# Nanobody variants against holo-[acyl-carrier-protein] synthase

The target was holo-[acyl-carrier-protein] synthase from Tenericutes bacterium ADurb.BinA155.

Target sequence: MAIGCDIVKMSRIKTDPDFVALILSEKEQAIYATRHNKIEFLAGHFAAKEAFLKALGTGLAGAPLKTIEILYQETGAPYIVYNKQQYAVSISHDGEYAMAVVTL

Starting nanobody, numbered sequentially along the chain: QVQLVESGGGLVQAGGSLRLSCAASGSISDDKIMGWYRQAPGKQRELVAAITTDGTAYYADSVKGRFTISRDNAKNTVYLQMNSLKPGDTAVYYCNLSYIDGREFLRYWGQGTQVTVSS

Backbone model:
Amino acid sequence: MAIGCDIVKMSRIKTDPDFVALILSEKEQAIYATRHNKIEFLAGHFAAKEAFLKALGTGLAGAPLKTIEILYQETGAPYIVYNKQQYAVSISHDGEYAMAVVTL
Amino acid sequence: QVQLVESGGGLVQAGGSLRLSCAASGSISDDKIMGWYRQAPGKQRELVAAITTDGTAYYADSVKGRFTISRDNAKNTVYLQMNSLKPGDTAVYYCNLSYIDGREFLRYWGQGTQVTVSS
């Protein structure tokens, strides 16, 4: 069992379309389009994907972030889809920061 | 260090066409996005078109159906075919390359090439 954690200062997040396309899959971009707080959404997804890579350790260094999808259950709870498998993630926001924890 | 070399700008009559190219050199991530932004006098720089390494293309609404972005991965070069040009397309066009290196959001700009569309 491996755990990854990441914290992201929201001021680092750029919402320019080129960076959105580097971070988010097309499915995630569709969800992103519906959200009013663009920076918060993007920061949370970035933190979650970085946490996922940390939990995997050295095995997937350099994996494109858009291939690690953060999707949502009907309850609003997030989960990760990667290589057709699902993983647990928790995402929190407070002030200028977003944080995520991932377990494998 | 990344360097971007643009070409293909110039003066053209409305309804005409131009083809921009941008070659990237230097140490570049395989997972990147390249394209063009433009800036007209008195306006903010805006995205025109961008394309990822896997060929997914993005366009501003104002150019959809008229402009086509493409890439040659072997040459690290992107092309913007601009058809049905309008005076409103007049701007300096800047080649851009972006990627994420670990936690760093990196963006590089070319020097810009003037496109002028006369009525």

All structures and outcomes described here were computed, and none was measured.

1. S98L+Y99W altered CDR3, where Ser98 hydrogen-bonded to target Asp18 and lay against Phe19, while Tyr99 only grazed Phe19 and Leu22. Computed binding went down sharply from the starting baseline, and no reliable pose emerged. Leucine may have been too long for the space beside this target helix, although tryptophan could also have been responsible.

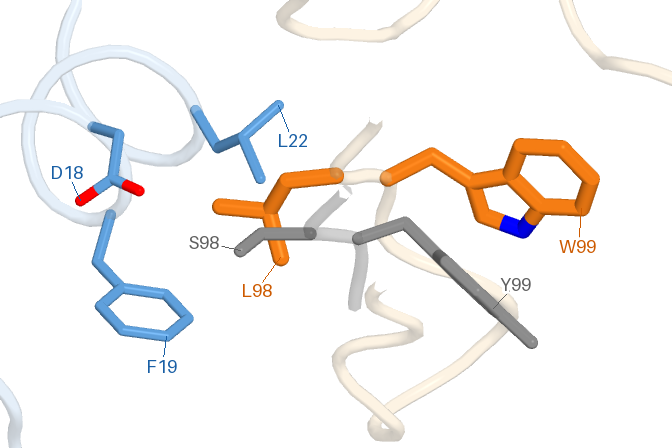
S98L+Y99W near target Asp18, Phe19 and Leu22, with old side chains gray, new ones orange and target residues blue. These views use one predicted model apiece and draw its polar contacts as dashes; some don't hold up in repeat predictions, and the text doesn't count them.

2. R103V+R107F replaced two CDR3 arginines. Arg103 bonded to target Asp6 and the backbones of Ile7 and Arg12, while Arg107 formed salt bridges with Asp16 and Asp18. The pair was predicted to impair binding severely, leaving no dependable pose. Hydrophobic side chains cannot pair with aspartates, a plausible cause, but the two losses could not be separated.

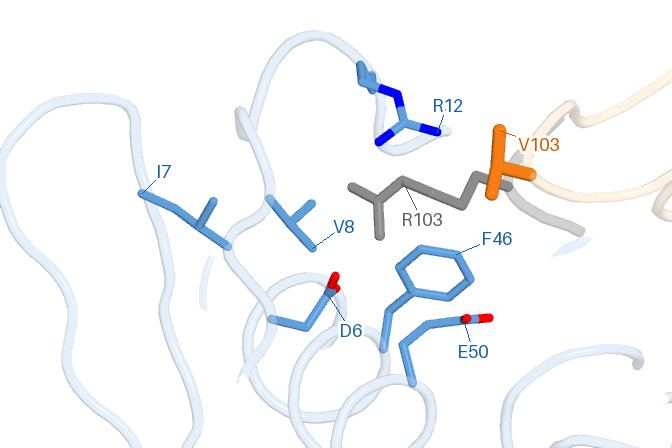
R103V laid onto the baseline pose, near target Asp6, Ile7, Arg12 and Phe46.

3. I33V+T56R shortened Ile33 in CDR1, which rested on target Asp18 and Leu22, and replaced Thr56 in CDR2, which scarcely reached Glu26. This was expected to enhance affinity and became the baseline. Val33 kept both contacts, and Arg56 formed a salt bridge with Glu26. Binder Asp31 also paired with target Lys66, and binder Asn96 hydrogen-bonded to Asp18. The added charge pairs probably helped, perhaps alongside a better fit for valine.

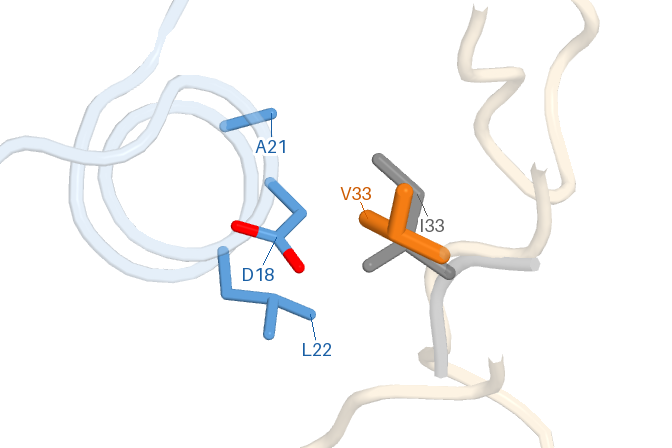
I33V beside target Asp18, Ala21 and Leu22.

4. K32N+S98V changed Lys32 in CDR1, which brushed target Leu22, and Ser98, the hydrogen-bond partner of Asp18. Computed binding went up, and both replacements were kept. Asn32 remained peripheral, while Val98 lay against target Asp18, Phe19 and Leu22. The hydrogen bonds from binder positions 96 and 98 disappeared, suggesting that compact hydrophobic packing was worth more here, though Asn32 may have contributed.

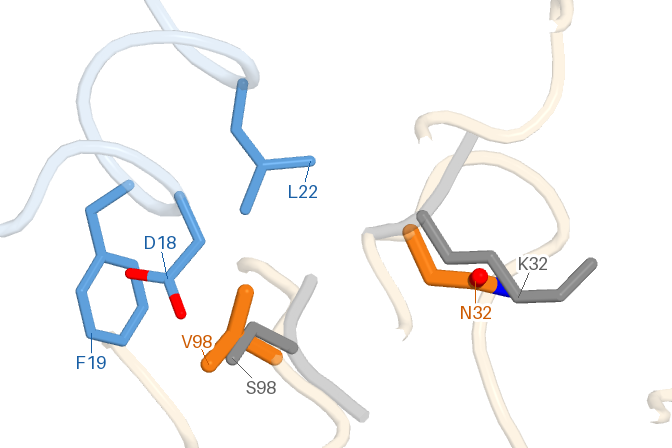
K32N+S98V near target Asp18, Phe19 and Leu22.

5. D31M+D54N replaced the CDR1 and CDR2 aspartates that paired with target Lys66; Asp31 also touched Pro64. The variant was expected to reduce affinity and was set aside. Met31 still met Pro64, but Asn54 hardly reached Lys66. Leaving that lysine without a negative partner was the likely cost.

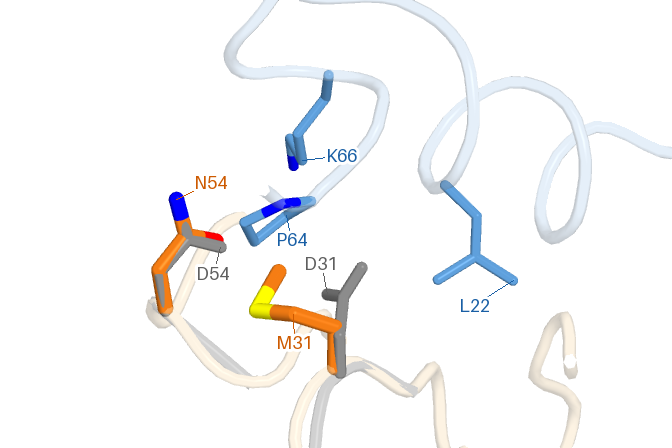
D31M+D54N near target Leu22, Pro64 and Lys66.

6. Y58A+R103Y replaced Tyr58 in CDR2, which covered target Ala21 and hydrogen-bonded to Gln29, and Arg103, the partner of Asp6. Computed binding was essentially unchanged, so the baseline stood. Ala58 made no lasting contact, and the binder framework lost its contacts with target Pro17 and Asp18. Tyr103, however, hydrogen-bonded to Asp6 and leaned on Phe46, which may have compensated. Neither original residue appeared indispensable.

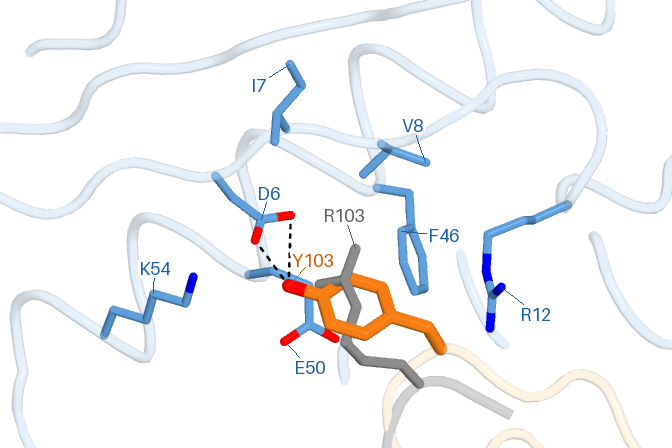
R103Y among target Asp6, Ile7, Arg12, Phe46 and Glu50.

7. D54S+I100V removed Asp54's charge beside target Lys66 and shortened Ile100 in CDR3, which sat on Leu22. It was predicted to impair binding and was not kept. Val100 still touched Leu22, whereas Ser54 only grazed Lys66, making the broken salt bridge the likelier explanation.

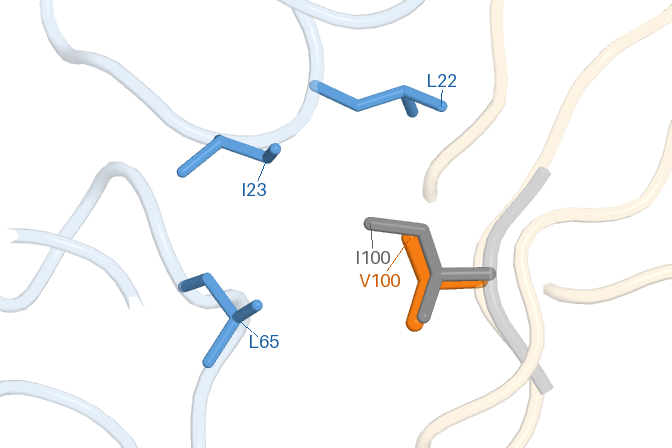
I100V near target Leu22, Ile23 and Leu65.

8. Y99Q+D101I changed two CDR3 residues: Tyr99 skimmed target Phe19 and Leu22, and Asp101 had no lasting contact. The result was expected to enhance affinity and became the baseline. Neither new residue gained a contact, and binder Arg103 lost its backbone hydrogen bond to target Arg12. The contacts did not explain the gain.

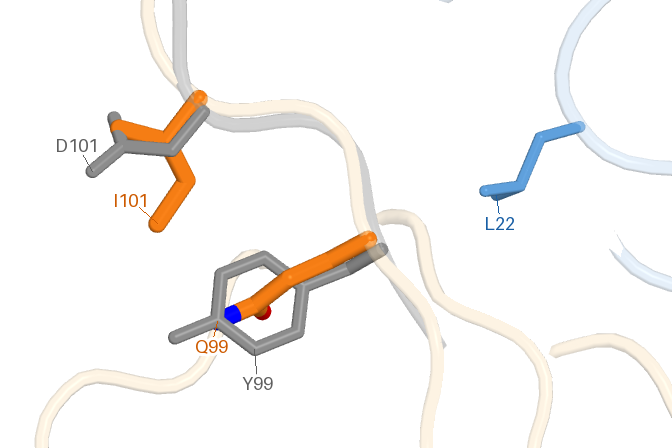
Y99Q+D101I, with target Leu22 drawn.

9. V98A+R107S trimmed Val98, which lay on target Asp18 and Phe19, and Arg107, which bridged Asp16 and Asp18 and touched Phe19. Computed binding went down steeply, and the baseline stayed. Ala98 retained both neighbors, but Ser107 lost the salt bridges and barely met Phe19. Together with variant 2, this suggested that the two aspartates needed a positive partner, though the smaller alanine may have added to the loss.

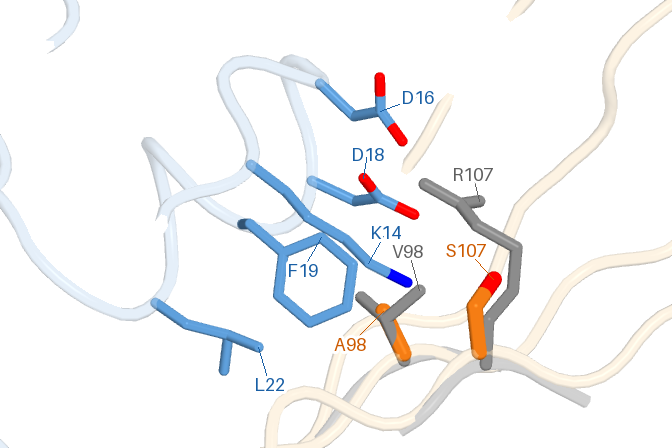
V98A+R107S near target Asp16, Asp18, Phe19 and Leu22.

10. N32Y+G102N enlarged Asn32, at the edge of target Leu22, and Gly102 in CDR3, which brushed loop residue Leu60. The pair was predicted to improve binding and was carried forward. Both new side chains remained marginal to the interface. An effect on the shape of the binder's loops was possible, but the contacts offered no explanation.

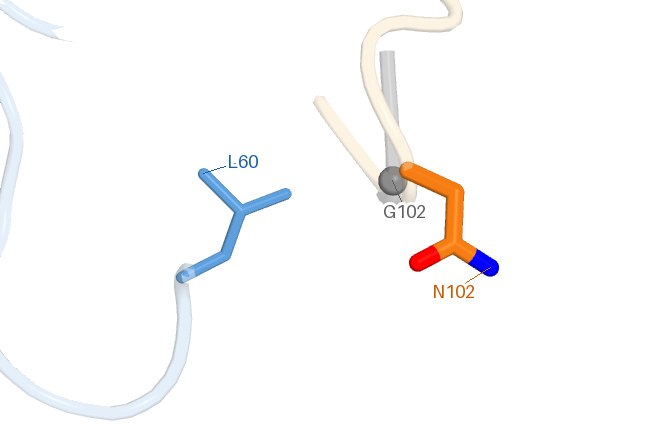
G102N near target Leu60.

11. Y32W+V33I added bulk in CDR1, where Tyr32 grazed target Leu22 and Val33 rested on Asp18 and Leu22. Computed binding went down, and neither replacement was kept. Trp32 stayed peripheral and Ile33 additionally reached Ala21, but binder Leu47 and Tyr58 lost their respective contacts with target Pro17 and Gln29. The extra bulk may have nudged the binder along the helix, consistent with valine's presence in variant 3.

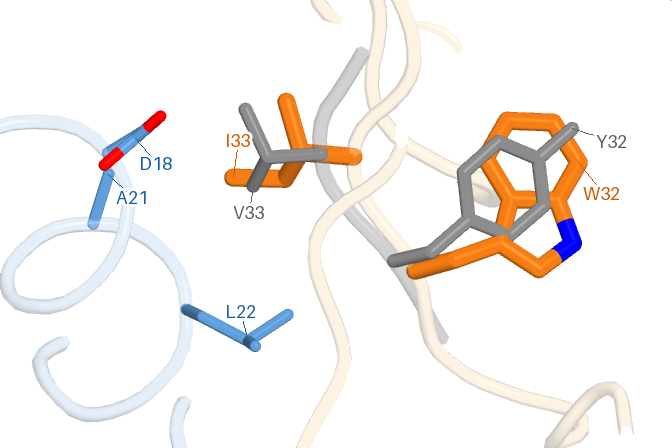
Y32W+V33I beside target Asp18, Ala21 and Leu22.

12. D54E+E104N lengthened Asp54, the partner of target Lys66, and neutralized Glu104 in CDR3, which scarcely touched Arg12. Predicted affinity held level, and the baseline was retained. Glu54 preserved the salt bridge and Asn104 stayed marginal, suggesting that charge mattered more than length at position 54.

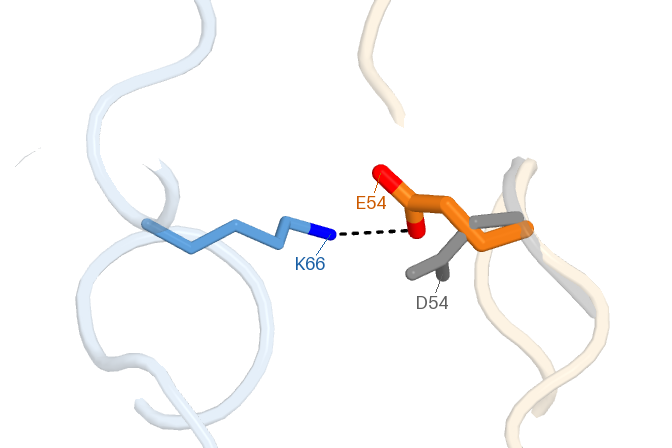
D54E beside target Lys66.

13. N96L+Q99H replaced Asn96 at the base of CDR3, now only just touching target Asp18, and Gln99, which skimmed Phe19 and Leu22. This was expected to reduce affinity and was dropped. His99 changed little, while Leu96 pressed against Asp18. A hydrophobic group crowding that carboxylate may have outweighed the gains elsewhere, including a salt bridge from binder Arg103 to target Glu50.

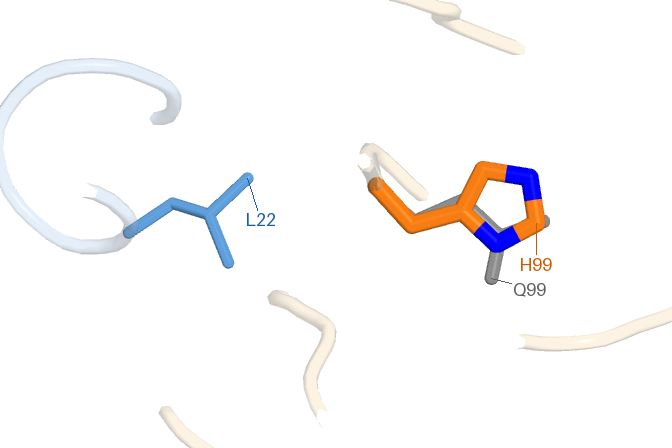
Q99H near target Leu22.

14. D31Y+N96F put aromatic rings in place of Asp31, which at this stage contacted only target Pro64, and Asn96, next to Asp18. Computed binding went down markedly, leaving the baseline in place. Tyr31 met Leu22 and Pro64 and hydrogen-bonded to Lys66, while Phe96 lay against Asp18. Binder Val33 lost target Asp18, and binder Ile100 lost Phe46. Crowding of Asp18 was again plausible, as was a cost from removing negative charge near Lys66.

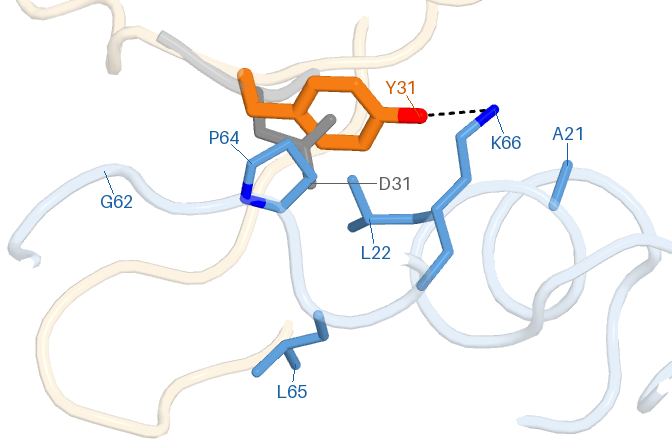
D31Y near target Leu22, Pro64, Leu65 and Lys66.

15. D54E+F105L combined the longer acid opposite target Lys66 with a replacement of Phe105 in CDR3, which nestled among target Ile13, Lys14, Phe19, Ile23 and Phe46. Computed binding barely moved, so the baseline remained. Glu54 kept the salt bridge. Leu105 lost Lys14 and Phe46 but held the other three, and nearby packing rearranged. This patch apparently accepted a hydrophobic side chain without a ring.

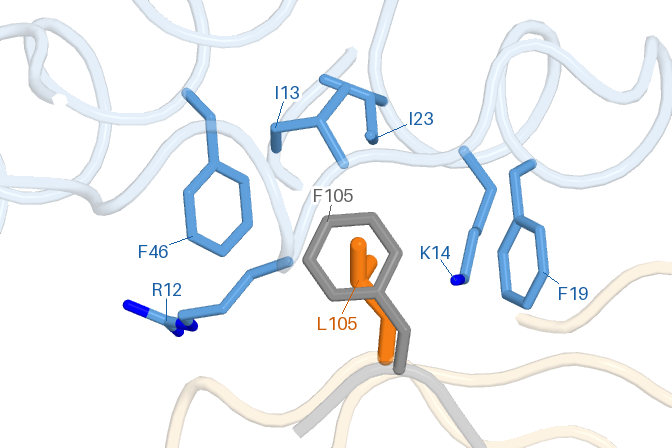
F105L among target Ile13, Lys14, Phe19, Ile23 and Phe46.

16. D54H+F105Y changed the same two residues, the acid paired with target Lys66 and the ring in the hydrophobic patch. The variant was predicted to impair binding and was not adopted. His54 lost the salt bridge, and Tyr105 no longer contacted Ile13 or Phe46. The missing charge fitted variants 5 and 7, though a hydroxyl in nonpolar surroundings may also have hurt.

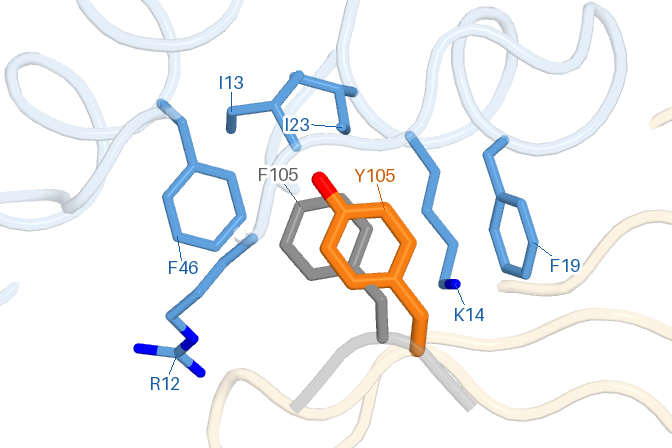
F105Y among target Ile13, Lys14, Phe19, Ile23 and Phe46.

17. R103K+L106Y changed Arg103, bonded to target Asp6 and the Ile7 backbone, and Leu106 in CDR3, which brushed Phe19. No real change in affinity was predicted, and the baseline stood. Lys103 reproduced both bonds and touched Phe46 and Glu50, though it sat near positively charged Arg12 and Lys54. Tyr106 remained peripheral. Lysine seemed an adequate substitute on this target strand.

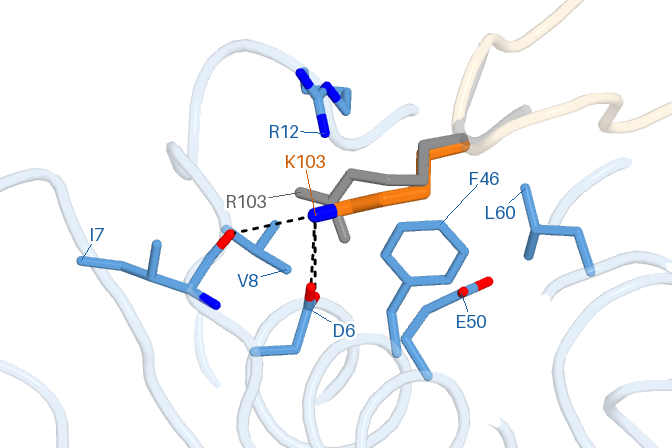
R103K near target Asp6, Ile7, Arg12, Phe46 and Glu50.

18. N96S+N102K replaced two asparagines that grazed target Asp18 and Leu60, respectively. Computed binding stayed about the same, and neither replacement was kept. Ser96 still only brushed Asp18, Lys102 had no lasting contact, and binder Arg103 gained a salt bridge to target Glu50. A small polar residue at 96 appeared to be tolerated, probably because it left Asp18 uncrowded.

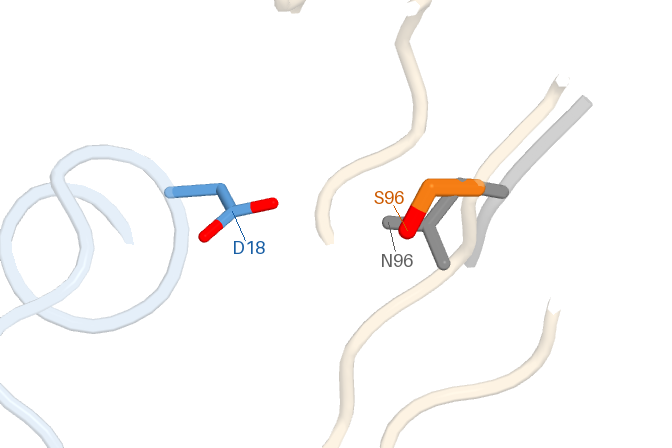
N96S beside target Asp18.

The best design was variant 10, carrying K32Y+I33V+T56R+S98V+Y99Q+D101I+G102N relative to the start. Its interface was modelled with confidence, and its predicted binding was far better than the starting nanobody's.

Final sequence: QVQLVESGGGLVQAGGSLRLSCAASGSISDDYVMGWYRQAPGKQRELVAAITTDGRAYYADSVKGRFTISRDNAKNTVYLQMNSLKPGDTAVYYCNLVQIINREFLRYWGQGTQVTVSS

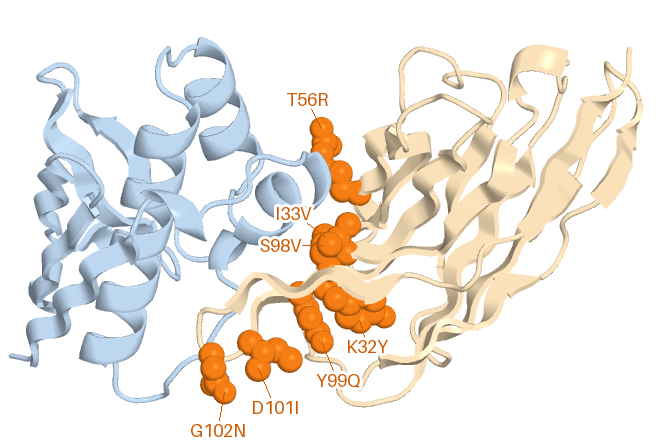
The final complex, with the target pale blue, the binder pale orange and side chains that differ from the start as orange spheres.

The predictions favored hydrophobic packing on the target's Phe19, Leu22 and Ile23, surrounded by complementary charges. That meant compact valines at binder positions 33 and 98, isoleucine at 100, and phenylalanine or leucine at 105. They also favored Arg107 against target Asp16 and Asp18, Arg56 against Glu26, and aspartate or glutamate at 54 against Lys66. Position 103 accepted arginine, lysine or tyrosine, each able to bond with target Asp6. Binder Tyr37, Leu47 and Tyr58 added contacts along the target's helical face, though Tyr58 appeared replaceable.

The changes to avoid, on these predictions, were removing the charge at binder positions 31, 54 or 107, placing large hydrophobic residues at 96, and adding bulk beyond valine at 33 or 98. Every replacement was made as part of a pair, so these preferences remained inferences, best supported where several variants agreed.